The target is a GIY-YIG domain-containing protein from the bacterial candidate phyla, possibly just one domain of it. Its binding site combines strands with neighbouring helices and loops, and the binder is a nanobody.

Target: MPFVYILKSLKDGRYYIGSTINIQQRLKSHQDGYNHSTKRMGRLELVLYQEYDTIQKARKIEIKLKRLKRHDYIDKIVKDGHINIRP

Starting nanobody: QVQLQESGGGLVQAGGSLTLSCAVSGLTLRISAMGWFRQAPGKEREFVAAIYIIIGLKYYTDSVKGRFTISRDNAKNTVFLQMNSLKPEDTAVYYCAASSSNQVTSYSQQGLYKYWGQGTQVTVSS

In silico complex, binder last:
């Protein structure tokens, strides 16, 4: 099942944005330090996730979120509890 | 409309166990999270446990870790709270709550949950 998810580093508060078809396995990989993109971020907290009907749509959303490059935009999305950006 | 019905409350001696159930009916929205809260006489309602249904993450308040287990029946819209090693301070009305929000950082906040049951009394005597 495709998801976009947002992690927050407990170390420095930086966000990581990802997409996956297996969110449980992907979250375990991040927490266990086997994910190269996040293993240096310290302890991670899942702060938001959202289901999409295809991985292609989830990937497009992931890319758009990464392009925002604004911590405060991601803060608002997490506080709202929804990603309202269209793929 | 979403309706929540708790069951399984009652009187139990300290050290005993109870299992609370919460049945969800009338559901037309996907419920993403379910939680248990409790309110002792004269106290504020407090967080006990939560489960995010699809992703399987579980959360507990510190005072119940190791004693309480939240779980879900995969085939039904029913959530359980297994309460072991009960103490008199666990005495409270226990409320089931549900949310359609995928926000995770607010799992312990009442405001995340839009749907509430009417509560079931748990009384632990010494």
């Amino acid at each position: 099942m495709p998801f976009v998810y947002i992690l927050k580093s407990l170390k420095d508060g930086r966000y990581y944005i990802g997409s996956t078809i297996n969110i449980q396995q992907r979250l375990k990989s991040h927490q266990d330090g086997y994910n190269h993109s996040t293993k240096r971020m310290g302890r991670l907290e899942l702060v938001l996730y959202q289901e999409y009907d295809t991985i292609q749509k989830a990937r497009k959303i992931e890319i758009k979120l990464k392009r925002l490059k604004r911590h405060d935009y991601i803060d608002k999305i997490v506080k709202d509890g929804h990603i309202n950006i269209r793929p | 409309q979403v309706q929540l019905q708790e069951s399984g409350g009652g009187l139990v001696q300290a050290g005993g166990s109870l299992t609370l159930s919460c049945a969800v009916s009338g559901l037309t929205l996907r419920i993403s999270a379910m939680g248990w809260f409790r309110q002792a006489p004269g106290k504020e309602r407090e967080f006990v446990a939560a489960i995010y249904i699809i992703i399987g993450l579980k959360y507990y308040t510190d005072s119940v870790k190791g004693r309480f287990t939240i779980s879900r029946d995969n085939a039904k819209n029913t959530v359980f709270l297994q309460m072991n090693s009960l103490k008199p301070e666990d005495t409270a009305v226990y409320y089931c709550a549900a949310s359609s929000s995928n926000q995770v950082t607010s799992y312990s906040q009442q405001g995340l949950y839009k749907y509430w049951g009417q509560g079931t009394q748990v009384t632990v005597s010494s």

Numbering runs sequentially along each chain, with no antibody scheme. The nanobody's CDR2 meets target Phe3, Ile23, Gln24, Leu46 and Tyr49, while CDR3 lies along target Leu46 to Tyr49 and reaches Val78 and Lys79. Every structure and outcome here is computed, and nothing is measured at the bench. All mutations are in the nanobody, made on the running best.

Q: What does Q103L/T105A/Y107R do in CDR3?

A: It comes out ahead of the start in the prediction and becomes the running best. Gln103 hydrogen-bonds to the backbone of target Val78 and Lys79, whereas Leu103 nestles against Leu48, Val78 and Gly81, a patch suited to a nonpolar side chain. Ala105 keeps threonine's contact with target Val47 and adds a backbone hydrogen bond to it. Arg107 forms a salt bridge with target Glu45, where tyrosine had no lasting contact. Any of the three could contribute.

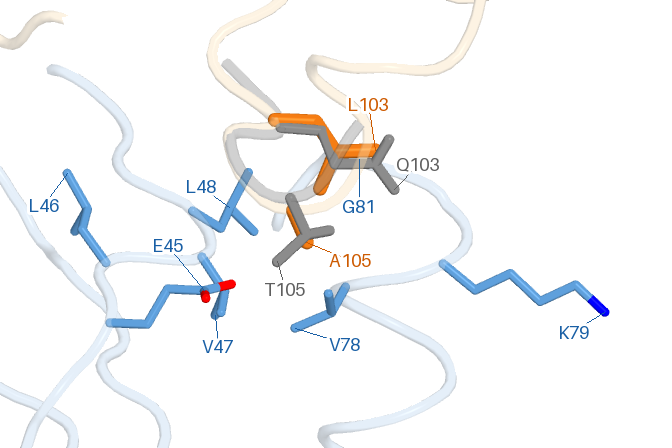
Q103L and T105A near target Val47, Leu48, Val78 and Gly81, with old side chains gray, new ones orange and target residues blue. In every panel, a dashed line is a polar contact in that particular model; the text goes by what most predictions agree on, which may be fewer bonds.

Q: How does Y52T/G56D fare in CDR2?

A: It is far less likely to bind, by the model, which cannot place it reliably. Threonine removes the ring that rests on target Tyr49, and aspartate puts a charge where glycine grazes target Gln24. Either could be responsible.

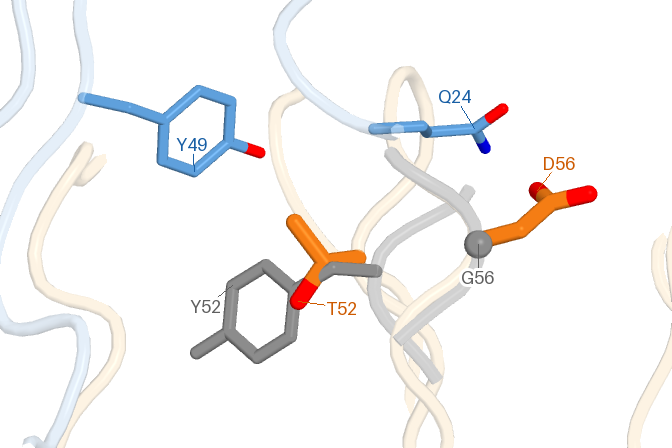
Y52T and G56D with target Gln24 and Tyr49.

Q: What about L57F/V104Y?

A: This variant falls far behind in the prediction, with no dependable binding geometry. Leu57 only brushes target Leu27 and Leu46, but Val104 fits against Leu46, Val47 and Tyr49 and pairs with Val47's backbone. A tyrosine may be too large there.

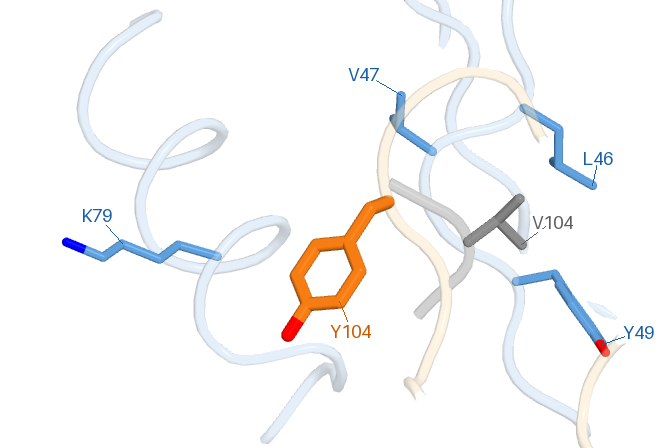
V104Y with target Leu46, Val47 and Tyr49.

Q: What happens with S32P/N102Y?

A: Binding is predicted to weaken greatly, and the model settles on no clear arrangement. Ser32 in CDR1 just grazes target Tyr49, while Asn102 lies against that residue and hydrogen-bonds to both its backbone and side chain. Tyrosine probably cannot mimic that compact amide, and proline may distort CDR1.

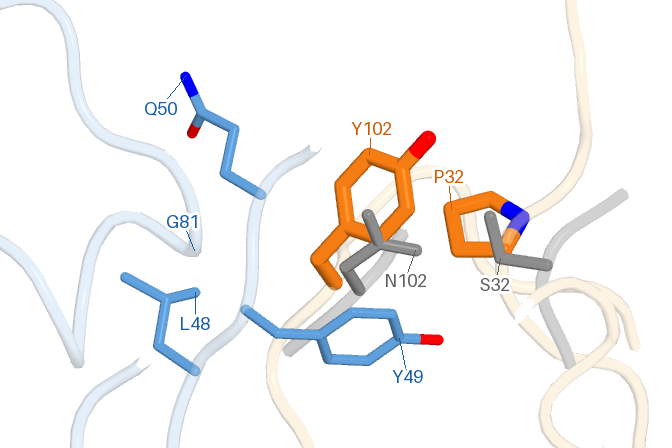
N102Y and S32P with target Leu48, Tyr49 and Gln50.

Q: Where does I54K/Q110L land?

A: It is superior by the score, and both mutations carry forward. Ile54's contact with target Phe3 gives way to a salt bridge from Lys54 to target Glu51, while the nanobody's Ile55 takes over against Phe3. Position 110 makes no lasting contact either way, so the new charge pair is the likelier explanation.

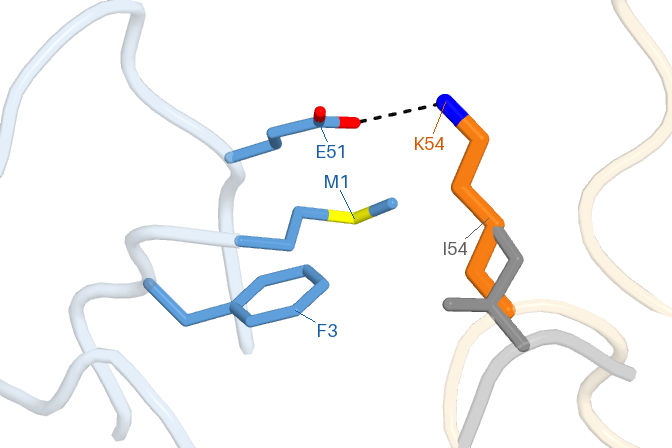
I54K with target Met1, Phe3 and Glu51.

Q: And T28I/Y52F?

A: This pair is predicted to strengthen binding and joins the running best. Phe52 sits against target Tyr49 just as tyrosine did, suggesting the hydroxyl is dispensable. Position 28 in CDR1 stays clear of the target. The contacts do not explain the gain.

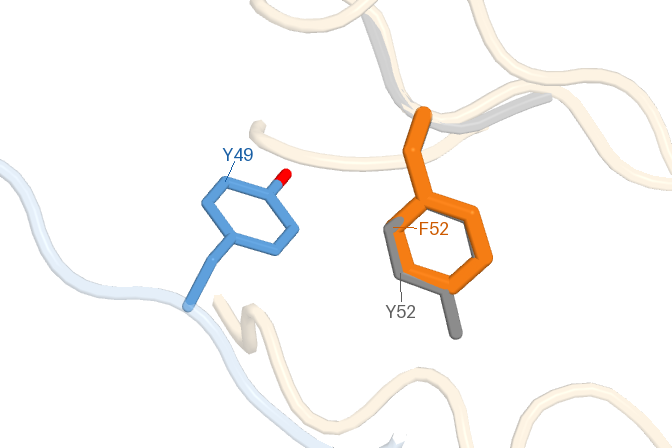
Y52F beside target Tyr49.

Q: What comes of N102R/A105P?

A: The variant is far inferior by the score, and its placement is uncertain. Arginine replaces the amide that bonds to target Tyr49. Proline has no backbone NH, so it may disrupt Ala105's pairing with target Val47.

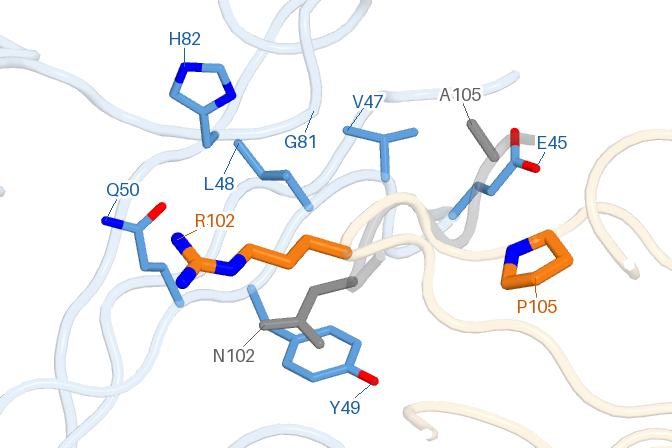
N102R and A105P with target Val47, Leu48 and Tyr49.

Q: How does K54Y/G56N/A105W compare?

A: It comes out far behind in the prediction. Tyr54 loses the salt bridge to target Glu51, and Asn56, like glycine, only skims Gln24. Trp105 keeps the backbone bond to target Val47 and reaches Lys8 and Glu45, but the nanobody's Val104 loses its packing against Val47. The added contacts apparently fail to offset the losses.

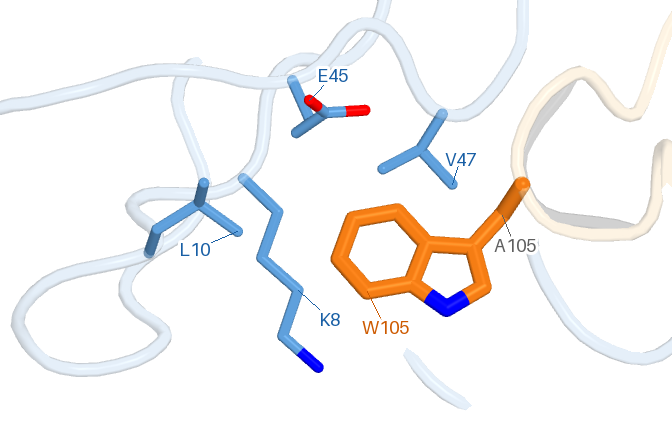
A105W with target Lys8, Glu45 and Val47.

Q: What does G56N/K114D do?

A: The prediction is essentially unchanged, so the running best stays. Asn56 again skims target Gln24, position 114 in CDR3 remains out of contact, and the nanobody's Leu103 gains contact with target Val47. This suggests G56N was not the previous variant's main problem.

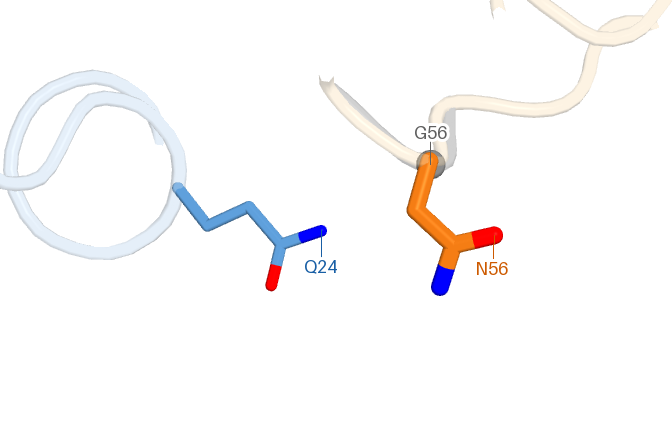
G56N beside target Gln24.

Q: What about F52Y/G56Q/R107D?

A: The model finds it much less likely to bind. Gln56 gains hydrogen bonds to target Gln24, but Tyr52 only brushes Tyr49, where phenylalanine sat firmly. Arg107 by now merely grazes target Glu45; aspartate loses even that and may be repelled. The nanobody also loses Asn102's bond to the Tyr49 side chain and Ala105's backbone bond to Val47, suggesting a looser CDR3.

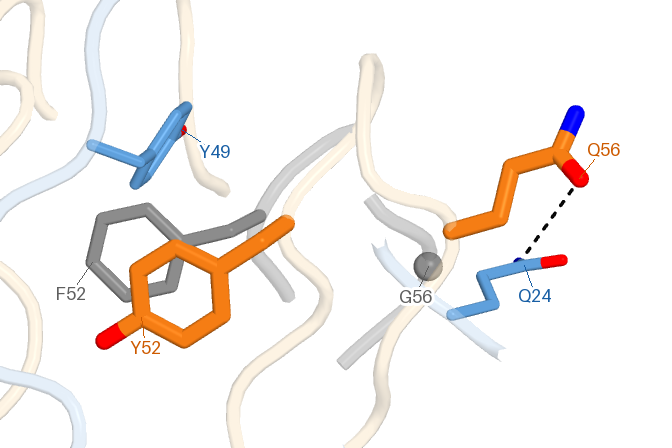
G56Q and F52Y with target Gln24 and Tyr49.

Q: How does F52Y/I55M/N102S fare?

A: It is predicted to weaken binding sharply, and no reliable complex emerges. All three original residues touch target Tyr49, and Ile55 also contacts Phe3 and Ile23, with a backbone hydrogen bond to Gln24. Flexible methionine may fit less snugly, and serine may be too short to reproduce Asn102's bonds.

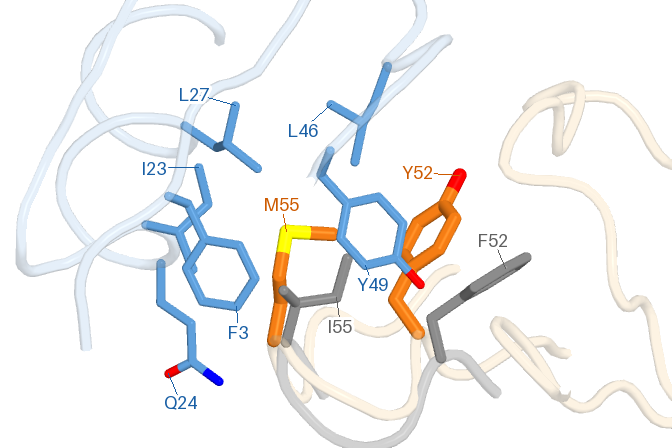
I55M and F52Y with target Phe3, Ile23, Gln24 and Tyr49.

Q: What happens with V104W/A105P?

A: This one trails far behind in the prediction, without a trustworthy placement. Both original residues pair with the backbone of target Val47. Tryptophan's bulk and proline's missing NH could each break that strand-like arrangement.

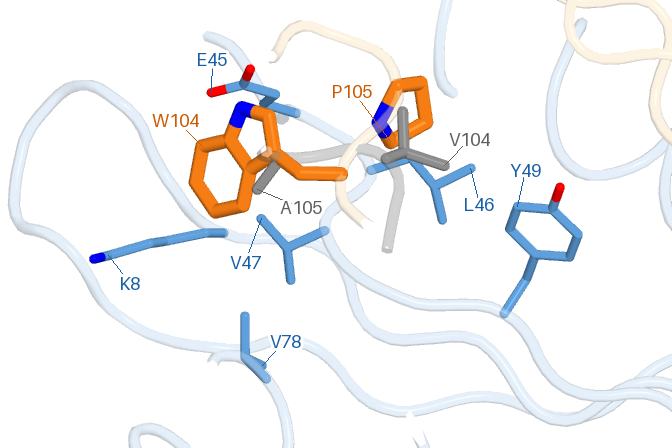
V104W and A105P with target Leu46, Val47 and Tyr49.

Q: And I55L/S101P?

A: It is far inferior by the score, and the model cannot position it with confidence. Leucine branches differently from Ile55 and may fit less well among target Phe3, Ile23 and Tyr49. Ser101 only grazes target Gly81, but proline could bend CDR3 just before Asn102.

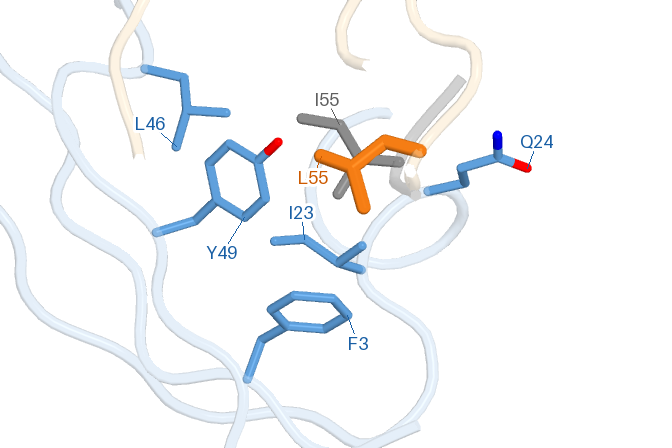
I55L with target Phe3, Ile23 and Tyr49.

Q: Where does S32V/N102L land?

A: Predicted binding weakens greatly, with the docking left unresolved. Leucine is close to asparagine in size but cannot make its side-chain hydrogen bonds to target Tyr49. That suggests polarity matters at 102, though valine also alters Ser32's light contact with Tyr49.

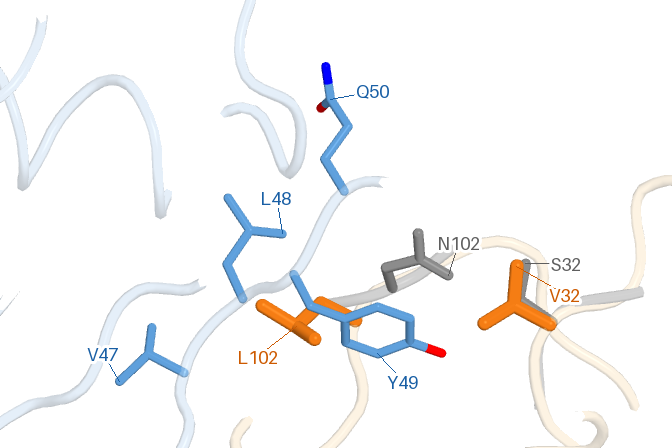
N102L and S32V near target Tyr49, with the variant laid onto the earlier design's pose.

Q: What comes of S32Y/F52I/L103K?

A: It is much less likely to bind, by the model. Tyr32 still brushes target Tyr49, and Ile52 still rests against it. Lys103 trades leucine's contacts with target Leu48, Val78 and Gly81 for a hydrogen bond to Lys79's backbone. The nanobody's Asn102 abandons Tyr49 for the backbone of target Gly81, and Leu57 gains contact with target Leu46. Losing the grip at 102 and 103 plausibly outweighs the gains.

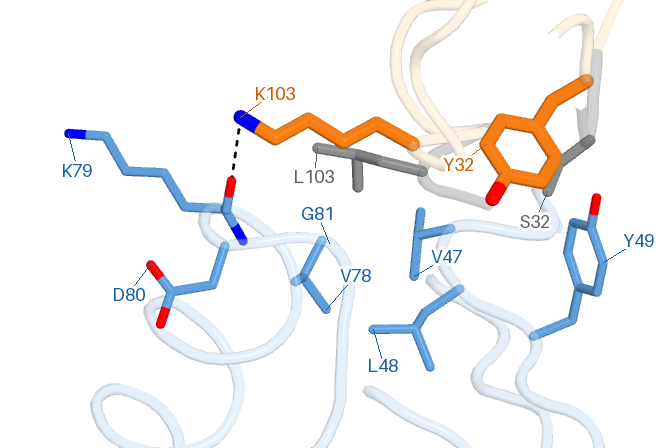
L103K and S32Y with target Leu48, Tyr49, Val78, Lys79 and Gly81.

Q: How does S32G/V104Y compare?

A: It lands far behind in the prediction, with no convincing pose. Glycine removes Ser32's slight touch on target Tyr49, and tyrosine again replaces the valine fitted against Leu46, Val47 and Tyr49. Every aromatic tried at 104 accompanies a large drop, which points to crowding, although none is tested alone.

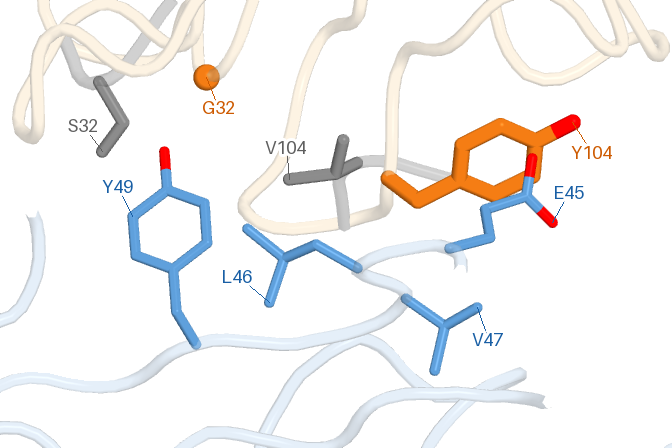
V104Y and S32G with target Leu46, Val47 and Tyr49.

Q: What does S101Q/L103F do?

A: The pair is far inferior by the score. Gln101, like serine, just skims target Gly81. Phe103 touches Gly81 but loses leucine's contacts with Leu48 and Val78, and the nanobody's Val104 loses its backbone bond to target Val47. Shape seems to matter here as well as hydrophobicity.

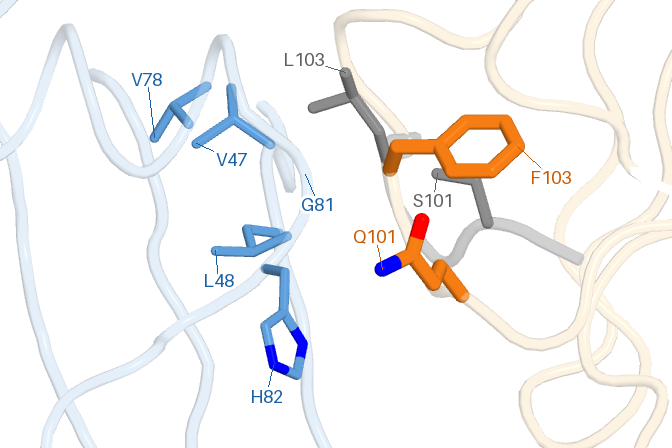
L103F and S101Q with target Leu48, Val78 and Gly81.

The best design overall carries T28I/Y52F/I54K/Q103L/T105A/Y107R/Q110L. It is far ahead of the start in the prediction, with moderate confidence in its modelled interface.

Final nanobody: QVQLQESGGGLVQAGGSLTLSCAVSGLILRISAMGWFRQAPGKEREFVAAIFIKIGLKYYTDSVKGRFTISRDNAKNTVFLQMNSLKPEDTAVYYCAASSSNLVASRSQLGLYKYWGQGTQVTVSS

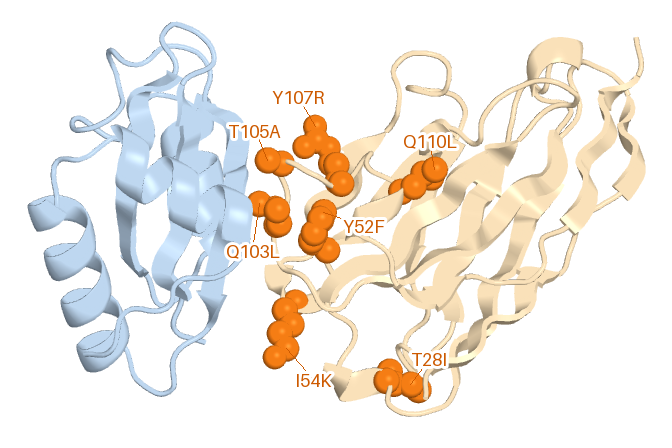
The final complex, with the target pale blue, the nanobody pale orange and side chains that differ from the start as orange spheres.

The predictions favor a binder built around target Val47 and Tyr49. In CDR3, that means asparagine at 102 to hydrogen-bond with Tyr49, leucine at 103 against Leu48, Val78 and Gly81, and compact Val104 and Ala105 pairing with Val47's backbone. In CDR2, they favor phenylalanine at 52 against Tyr49, a positive charge at 54 facing Glu51, and isoleucine at 55 among Phe3, Ile23 and Tyr49.

They disfavor replacing Asn102 or Ile55, aromatic rings at 103 to 105, lysine at 103, and proline at 101 or 105. Because every variant combines mutations, these preferences are inferences rather than isolated effects.